Scientist: The target is a bacterial FprA family A-type flavoprotein: MRKVAIVYTTQTGETEKMAESIADGVRAAGGEATLMKMEDVKDPAILNDFDAIALGSPTQEAKEIPAAAEFMERLAASGVTGKYCNAFGSYGWSGEAPYHLALKAERECGMKMIGEPLKAQQGIRDTDLDVCRAFGMKMVFGE

The starting nanobody, numbered sequentially along its chain, is: DVQLVESGGGLVQPGGSLRLSCAASESISSIYLMAWYRQGPGEQRELVAVIFNDGTTFYADSVKGRFTISRDNAKNMVYLLMSNLRPEDTAVYYCNRSVNGPWGQGTQVTVSS

Modelled complex:
Amino acid sequence: MRKVAIVYTTQTGETEKMAESIADGVRAAGGEATLMKMEDVKDPAILNDFDAIALGSPTQEAKEIPAAAEFMERLAASGVTGKYCNAFGSYGWSGEAPYHLALKAERECGMKMIGEPLKAQQGIRDTDLDVCRAFGMKMVFGE
Amino acid sequence: DVQLVESGGGLVQPGGSLRLSCAASESISSIYLMAWYRQGPGEQRELVAVIFNDGTTFYADSVKGRFTISRDNAKNMVYLLMSNLRPEDTAVYYCNRSVNGPWGQGTQVTVSS
């Protein structure tokens, strides 16, 4: 059974809705999902207990918000590596944050990326949440 | 709003094969995922197989190599081909586009000597 950490930050609650639906998908696939706010993970070494990590941030000014950038620095410095990984987030205009997180996770943290990052436009619809559930299932099955 | 009707269940001997069908009331070409679940006596419902709109499939470990999920968008059908059936495959099988319902009547598969 794959243990999945869903580690995210949010401003308007939309990335949080995505994270909750990703967790639903993980559980439906037989995985164990744990939701964590990036701000609350002071020591990323706790992530060594997980098989896979989903990283979430909304996009502001064409990048991840500061809480996510700060978390990624802590993660890169922590030595946590080799986990299955993907990224997600909501956006108003362009949606670069999940792609920036995925790139940093691969290049700076040595994570094993499993699929394409997921972005969803603000005004999250039920169909977007269906995609989030599928993303969660892929966190369990993907290699 | 999409109605899903399962069929094709029945009694089969161990080692046998069966194909389940899931008929949708509307086009499935825009549905991001379709899945088969099963619930054995006194058990929780579990995911068996999933097919995504890009054709990617995943299977529960208990059925890998024995079951095949497929979709026919022109007929609005999803199928589960079950081969080399075992008594532990006995369950009511459901198709669904969601992880939490609503659930249809399902179709009973019984694998017994």

How does it sit on the target?

Colleague: It has no well-defined placement. Every structure and outcome here is computed, and none is measured.

Scientist: The first round is T56→E, in CDR2. What happens?

Colleague: Predicted affinity is higher. The nanobody now settles on the target, with E56 forming a salt bridge to the target's K138. Threonine offers no charge, so this pairing plausibly helps anchor it. The variant becomes the reference, our best design so far.

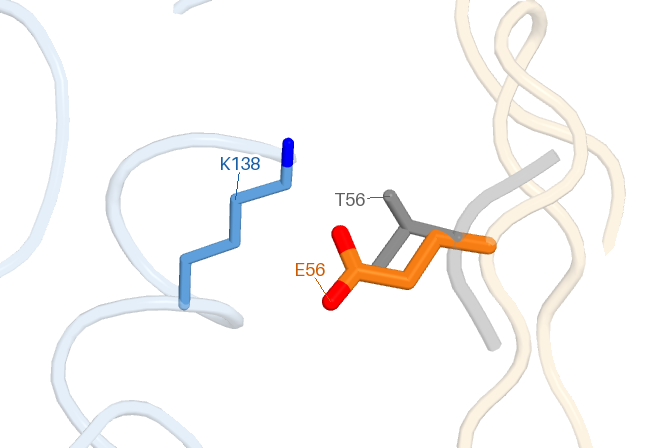
T56→E near K138, with the old side chain gray, the new one orange and target residues blue. Dashes in these pictures mark polar contacts in a single prediction; a bond that most other predictions lack is treated as absent in the text.

Scientist: What about S30→G in CDR1, with N100→D and G101→Y in CDR3?

Colleague: That ranks far lower, and the placement becomes uncertain. Of the three original residues, only N100 has a steady contact, a hydrogen bond to the target's D24. This round can't separate their effects.

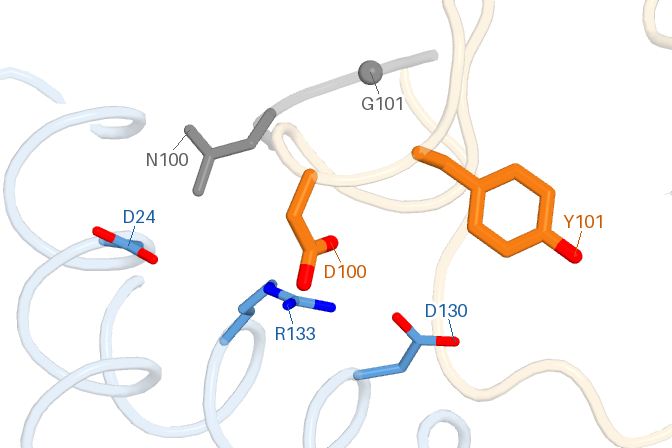
N100→D and G101→Y, laid onto the reference pose near target D24, D130 and R133.

Scientist: And Y32→F with L33→D, both in CDR1?

Colleague: The pair is predicted to bind much more weakly, with no reliable pose. In the reference, Y32 rests on the target's V131 and A134, and L33 on A134 and M137. Putting a charge against that nonpolar surface is probably costly, though the lost tyrosine hydroxyl may also matter.

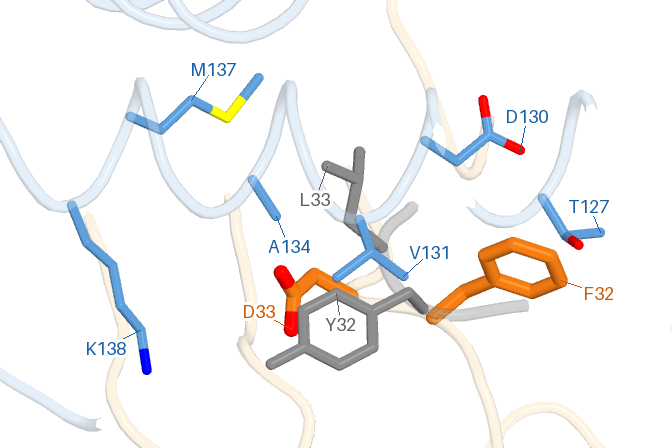
Y32→F and L33→D beside target V131, A134 and M137.

Scientist: Next come Y32→A, N53→G in CDR2, and N100→D.

Colleague: Together they are far superior by the score, and all three enter the reference. A32 lies against the target's D130 and V131, where tyrosine meets V131 and A134. Position 53 has no steady contact either way, and D100 gives up the hydrogen bond to target D24. The smaller residue at 32 may let the loop sit better, but no single swap can take the credit.

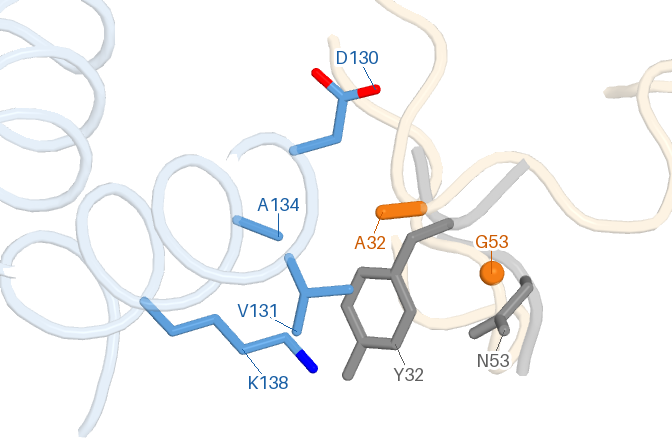
Y32→A and N53→G with target D130, V131, A134 and K138.

Scientist: How does S98→D fare, in CDR3?

Colleague: Predicted affinity is much lower, and no clear pose remains. Serine only grazes the target's D130 and R133. An aspartate there may be repelled by D130, despite the nearby arginine.

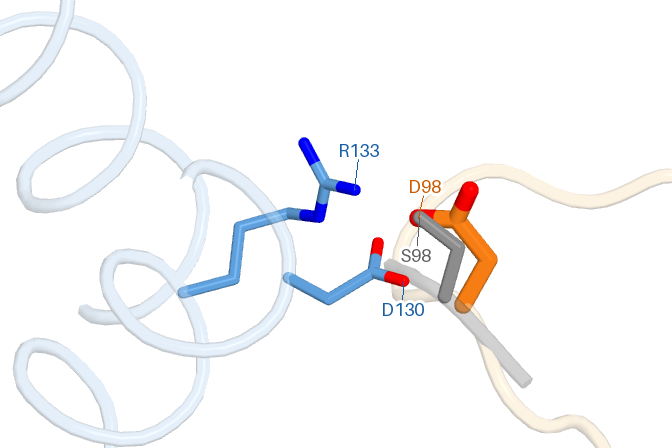
S98→D near target D130 and R133.

Scientist: And F58→K, in CDR2?

Colleague: It ranks higher and is carried forward. Both side chains lean on the target's F141, as lysine's hydrocarbon stem can pack against a ring. That shared contact doesn't explain the gain.

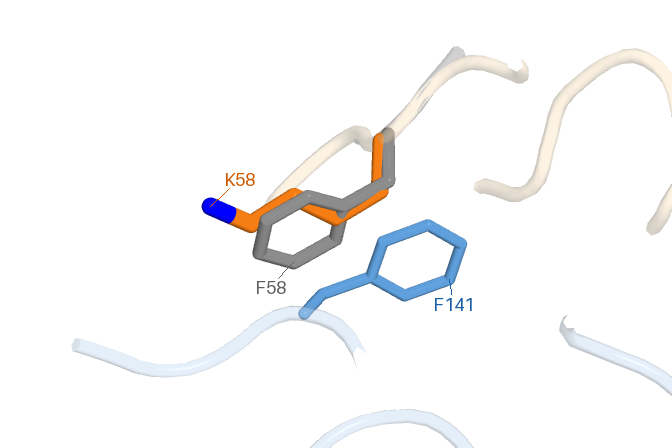
F58→K beside target F141.

Scientist: What does G101→Y do by itself?

Colleague: The design is predicted to bind far worse and loses its defined pose. Glycine has no steady target contact, so CDR3 may need its flexibility or small size. This swap could also account for the second round's result.

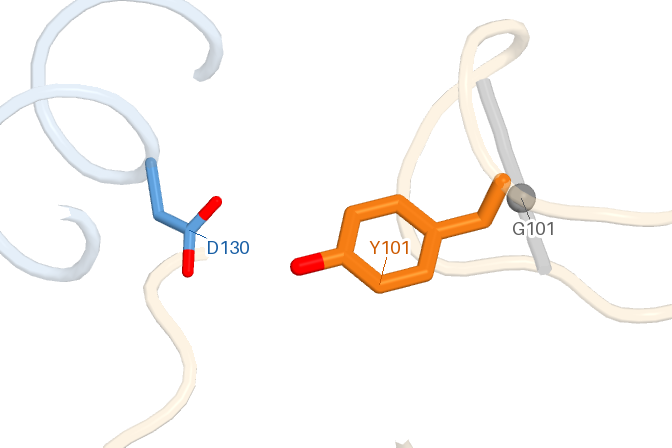
G101→Y near target D130.

Scientist: How about A32→W?

Colleague: It is far inferior by the score, with no dependable placement. Alanine fits against the target's D130 and V131, and tryptophan may be too bulky there, although an earlier reference does accommodate tyrosine.

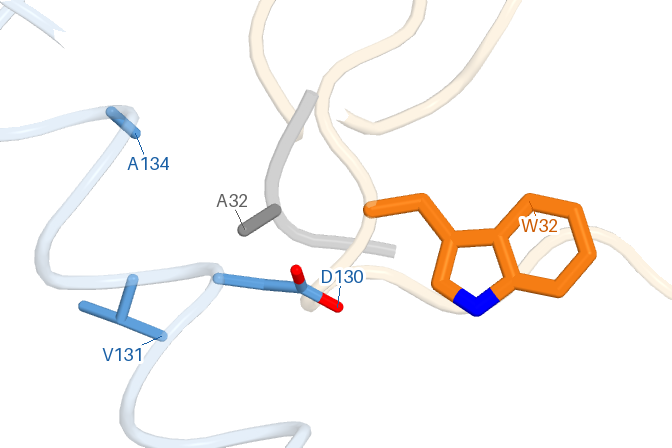
A32→W, laid onto the reference pose beside target D130, V131 and A134.

Scientist: Suppose L33→I comes with G101→Y.

Colleague: Predicted affinity falls a long way. I33 keeps leucine's contacts with the target's A134 and M137 and adds R133, while Y101 finds no steady partner. Meanwhile, the nanobody's V99 loses its packing on target D24 and R133. Since G101→Y is damaging alone, isoleucine may not be at fault.

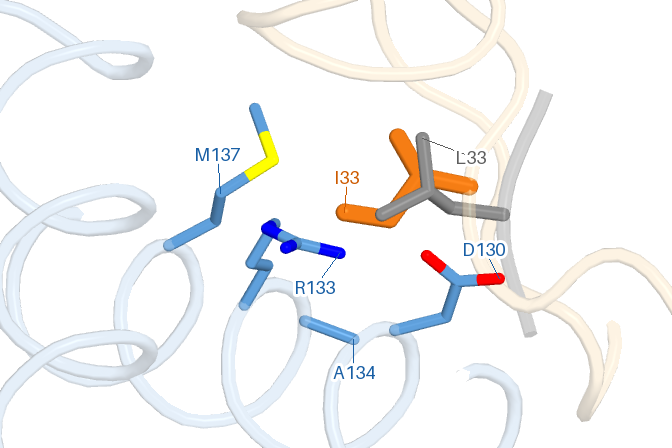
L33→I among target R133, A134 and M137.

Scientist: What about F52→Y, in CDR2?

Colleague: It ranks far lower, and the pose is no longer trustworthy. F52 nestles against the target's A134, M137 and K138. Tyrosine adds only a hydroxyl, which suggests that this spot lacks room or a partner for a polar tip.

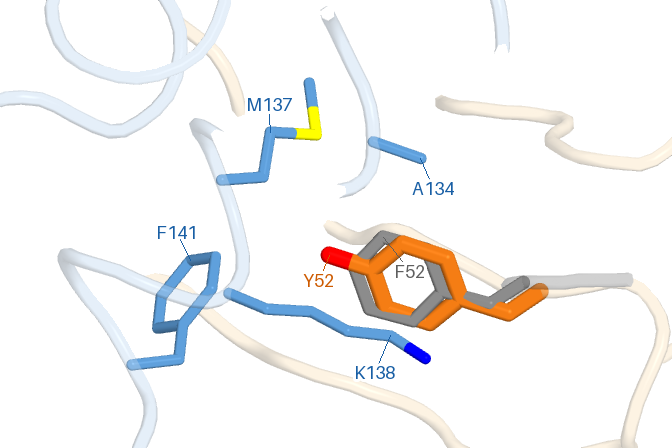
F52→Y, laid onto the reference pose by target A134, M137 and K138.

Scientist: Now take A32→N and M34→L in CDR1, plus D100→N.

Colleague: That combination is predicted to bind much more weakly. N32 keeps the contact with target V131 but loses D130, and position 34 has no steady contact before or after. In this reference, D100 sits near the like-charged target D24, which N100 only brushes. Any relief of that repulsion is apparently outweighed, but the responsible swap is unclear.

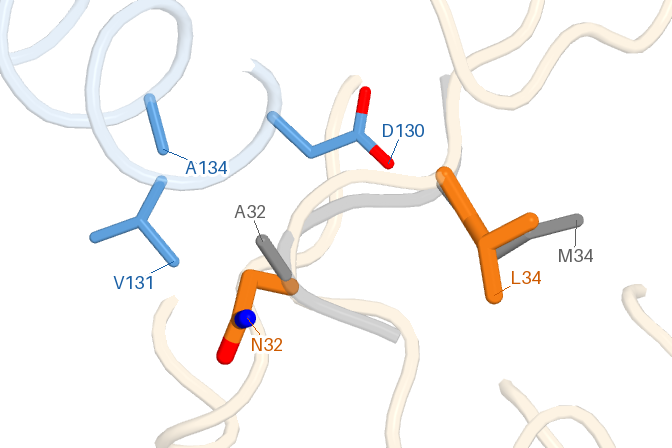
A32→N and M34→L with target D130, V131 and A134.

Scientist: And V99→K, in CDR3?

Colleague: Predicted affinity is far lower. Valine tucks against the target's D24, A28 and R133, whereas lysine keeps only A28. The nanobody's framework L47 also loses contact with target M137. A long, positive side chain near R133 may disturb the wider fit.

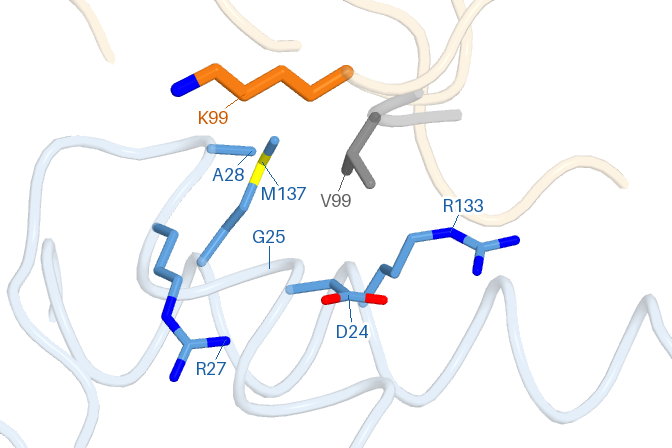
V99→K among target D24, A28, R133 and M137.

Scientist: What does E56→K give?

Colleague: It is inferior by the score. The salt bridge from position 56 to the target's K138 disappears, as does one from the nanobody's D54, and K56 has no steady contact. Together with the first round, that points to a preference for negative charge here.

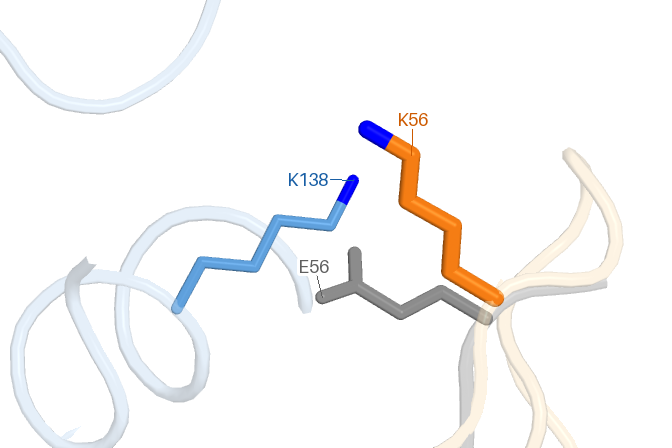
E56→K near target K138.

Scientist: How do A32→L, Y59→F in CDR2, and V99→I do together?

Colleague: They rank much lower, leaving the placement unresolved. In the reference, A32 meets the target's D130 and V131, Y59 skims F141, and V99 meets D24, A28 and R133. Enlarging 32 and 99 could crowd the interface, but neither swap is isolated.

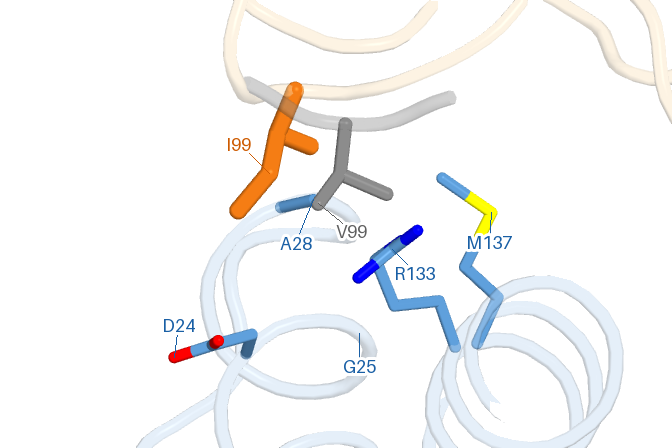
V99→I beside target D24, A28 and R133.

Scientist: And S98→Q?

Colleague: It is predicted to bind worse. Serine in this reference hydrogen-bonds to the target's D130, while glutamine makes only glancing contact. Taken with the aspartate result, that suggests a short, neutral hydrogen-bond donor suits this position.

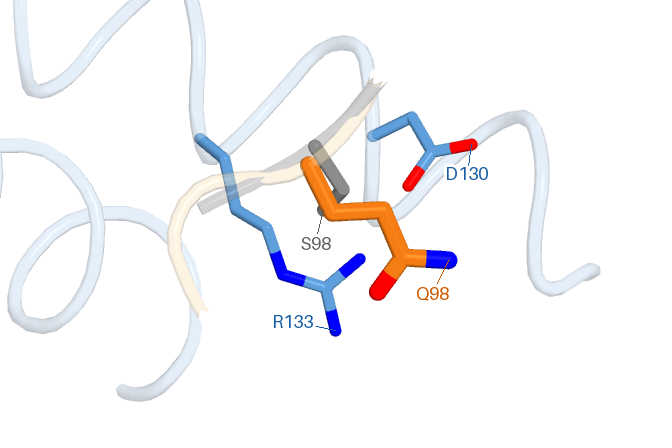
S98→Q near target D130 and R133.

Scientist: What happens with L33→R and F52→A?

Colleague: Predicted affinity drops sharply, and no convincing pose emerges. Both original residues cover the target's A134 and M137, with F52 also reaching K138. Adding charge and removing a ring probably breaks up that hydrophobic cluster, though their shares are unknown.

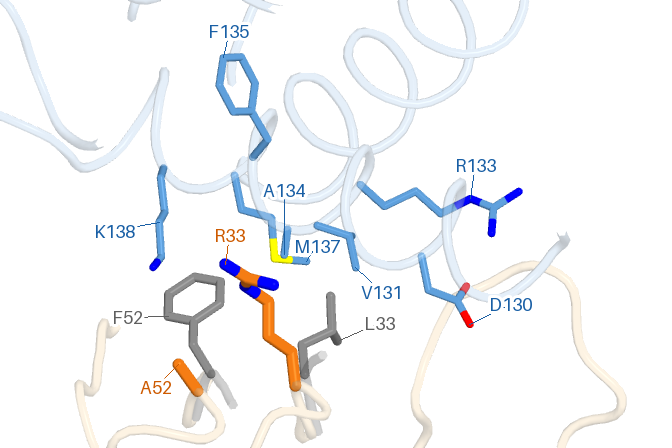
L33→R and F52→A, laid onto the reference pose near target A134, M137 and K138.

Scientist: And S30→G with T57→I, in CDR1 and CDR2?

Colleague: The pair is predicted to bind more tightly and becomes the reference. Neither position touches the target steadily before or after, so contacts don't explain the gain.

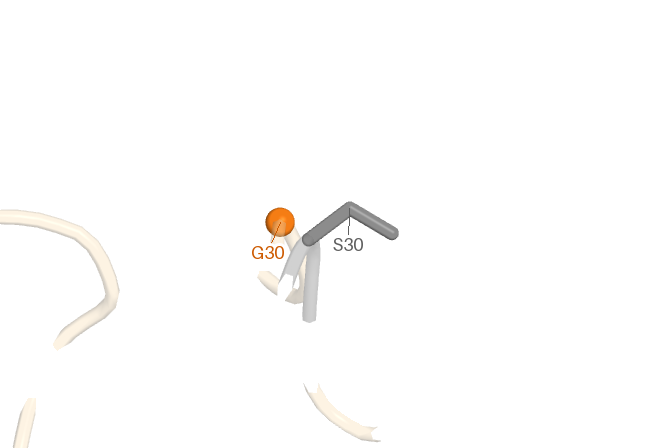
S30→G, with no target residue close enough to be drawn.

Scientist: Which design is best overall?

Colleague: That last one, which ranks far higher than the start and has a confidently modelled interface on the target's helices. It carries S30→G, Y32→A, N53→G, T56→E, T57→I, F58→K and N100→D.

Its sequence is: DVQLVESGGGLVQPGGSLRLSCAASESISGIALMAWYRQGPGEQRELVAVIFGDGEIKYADSVKGRFTISRDNAKNMVYLLMSNLRPEDTAVYYCNRSVDGPWGQGTQVTVSS

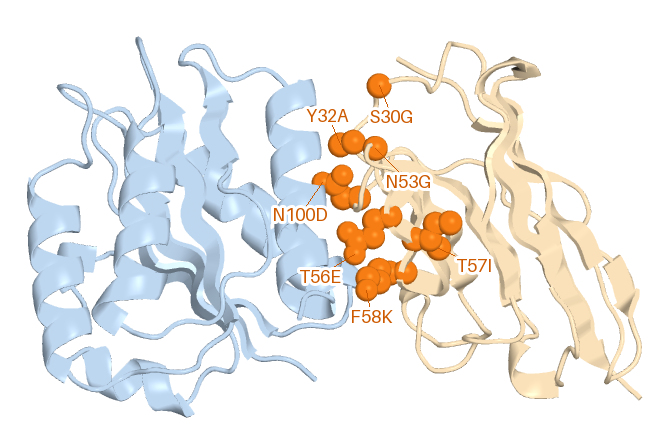
The final complex, with the target pale blue, the nanobody pale orange and side chains that differ from the start as orange spheres.

Scientist: So what does this target want from a binder?

Colleague: The predictions favor a hydrophobic center with matched polar groups around it. The nanobody's L33 and F52 cover the target's A134 and M137, and V50 adds to the packing on M137. Framework L47 meets target A29, M137 and F141, and K58 also rests on F141.

Around that center, acidic D54 and E56 pair with the target's K138, while R97 forms a salt bridge and S98 a hydrogen bond with its D130. Compact A32 fits against target D130 and V131, and V99 against D24, A28 and R133. D100 remains near the like-charged target D24, with no evidence that it helps by itself.

The swaps to avoid, by these predictions, are tryptophan at 32, tyrosine at 52 or 101, lysine at 56 or 99, and aspartate or glutamine at 98. Charge at 33 also looks unfavorable, though it appears only alongside other swaps.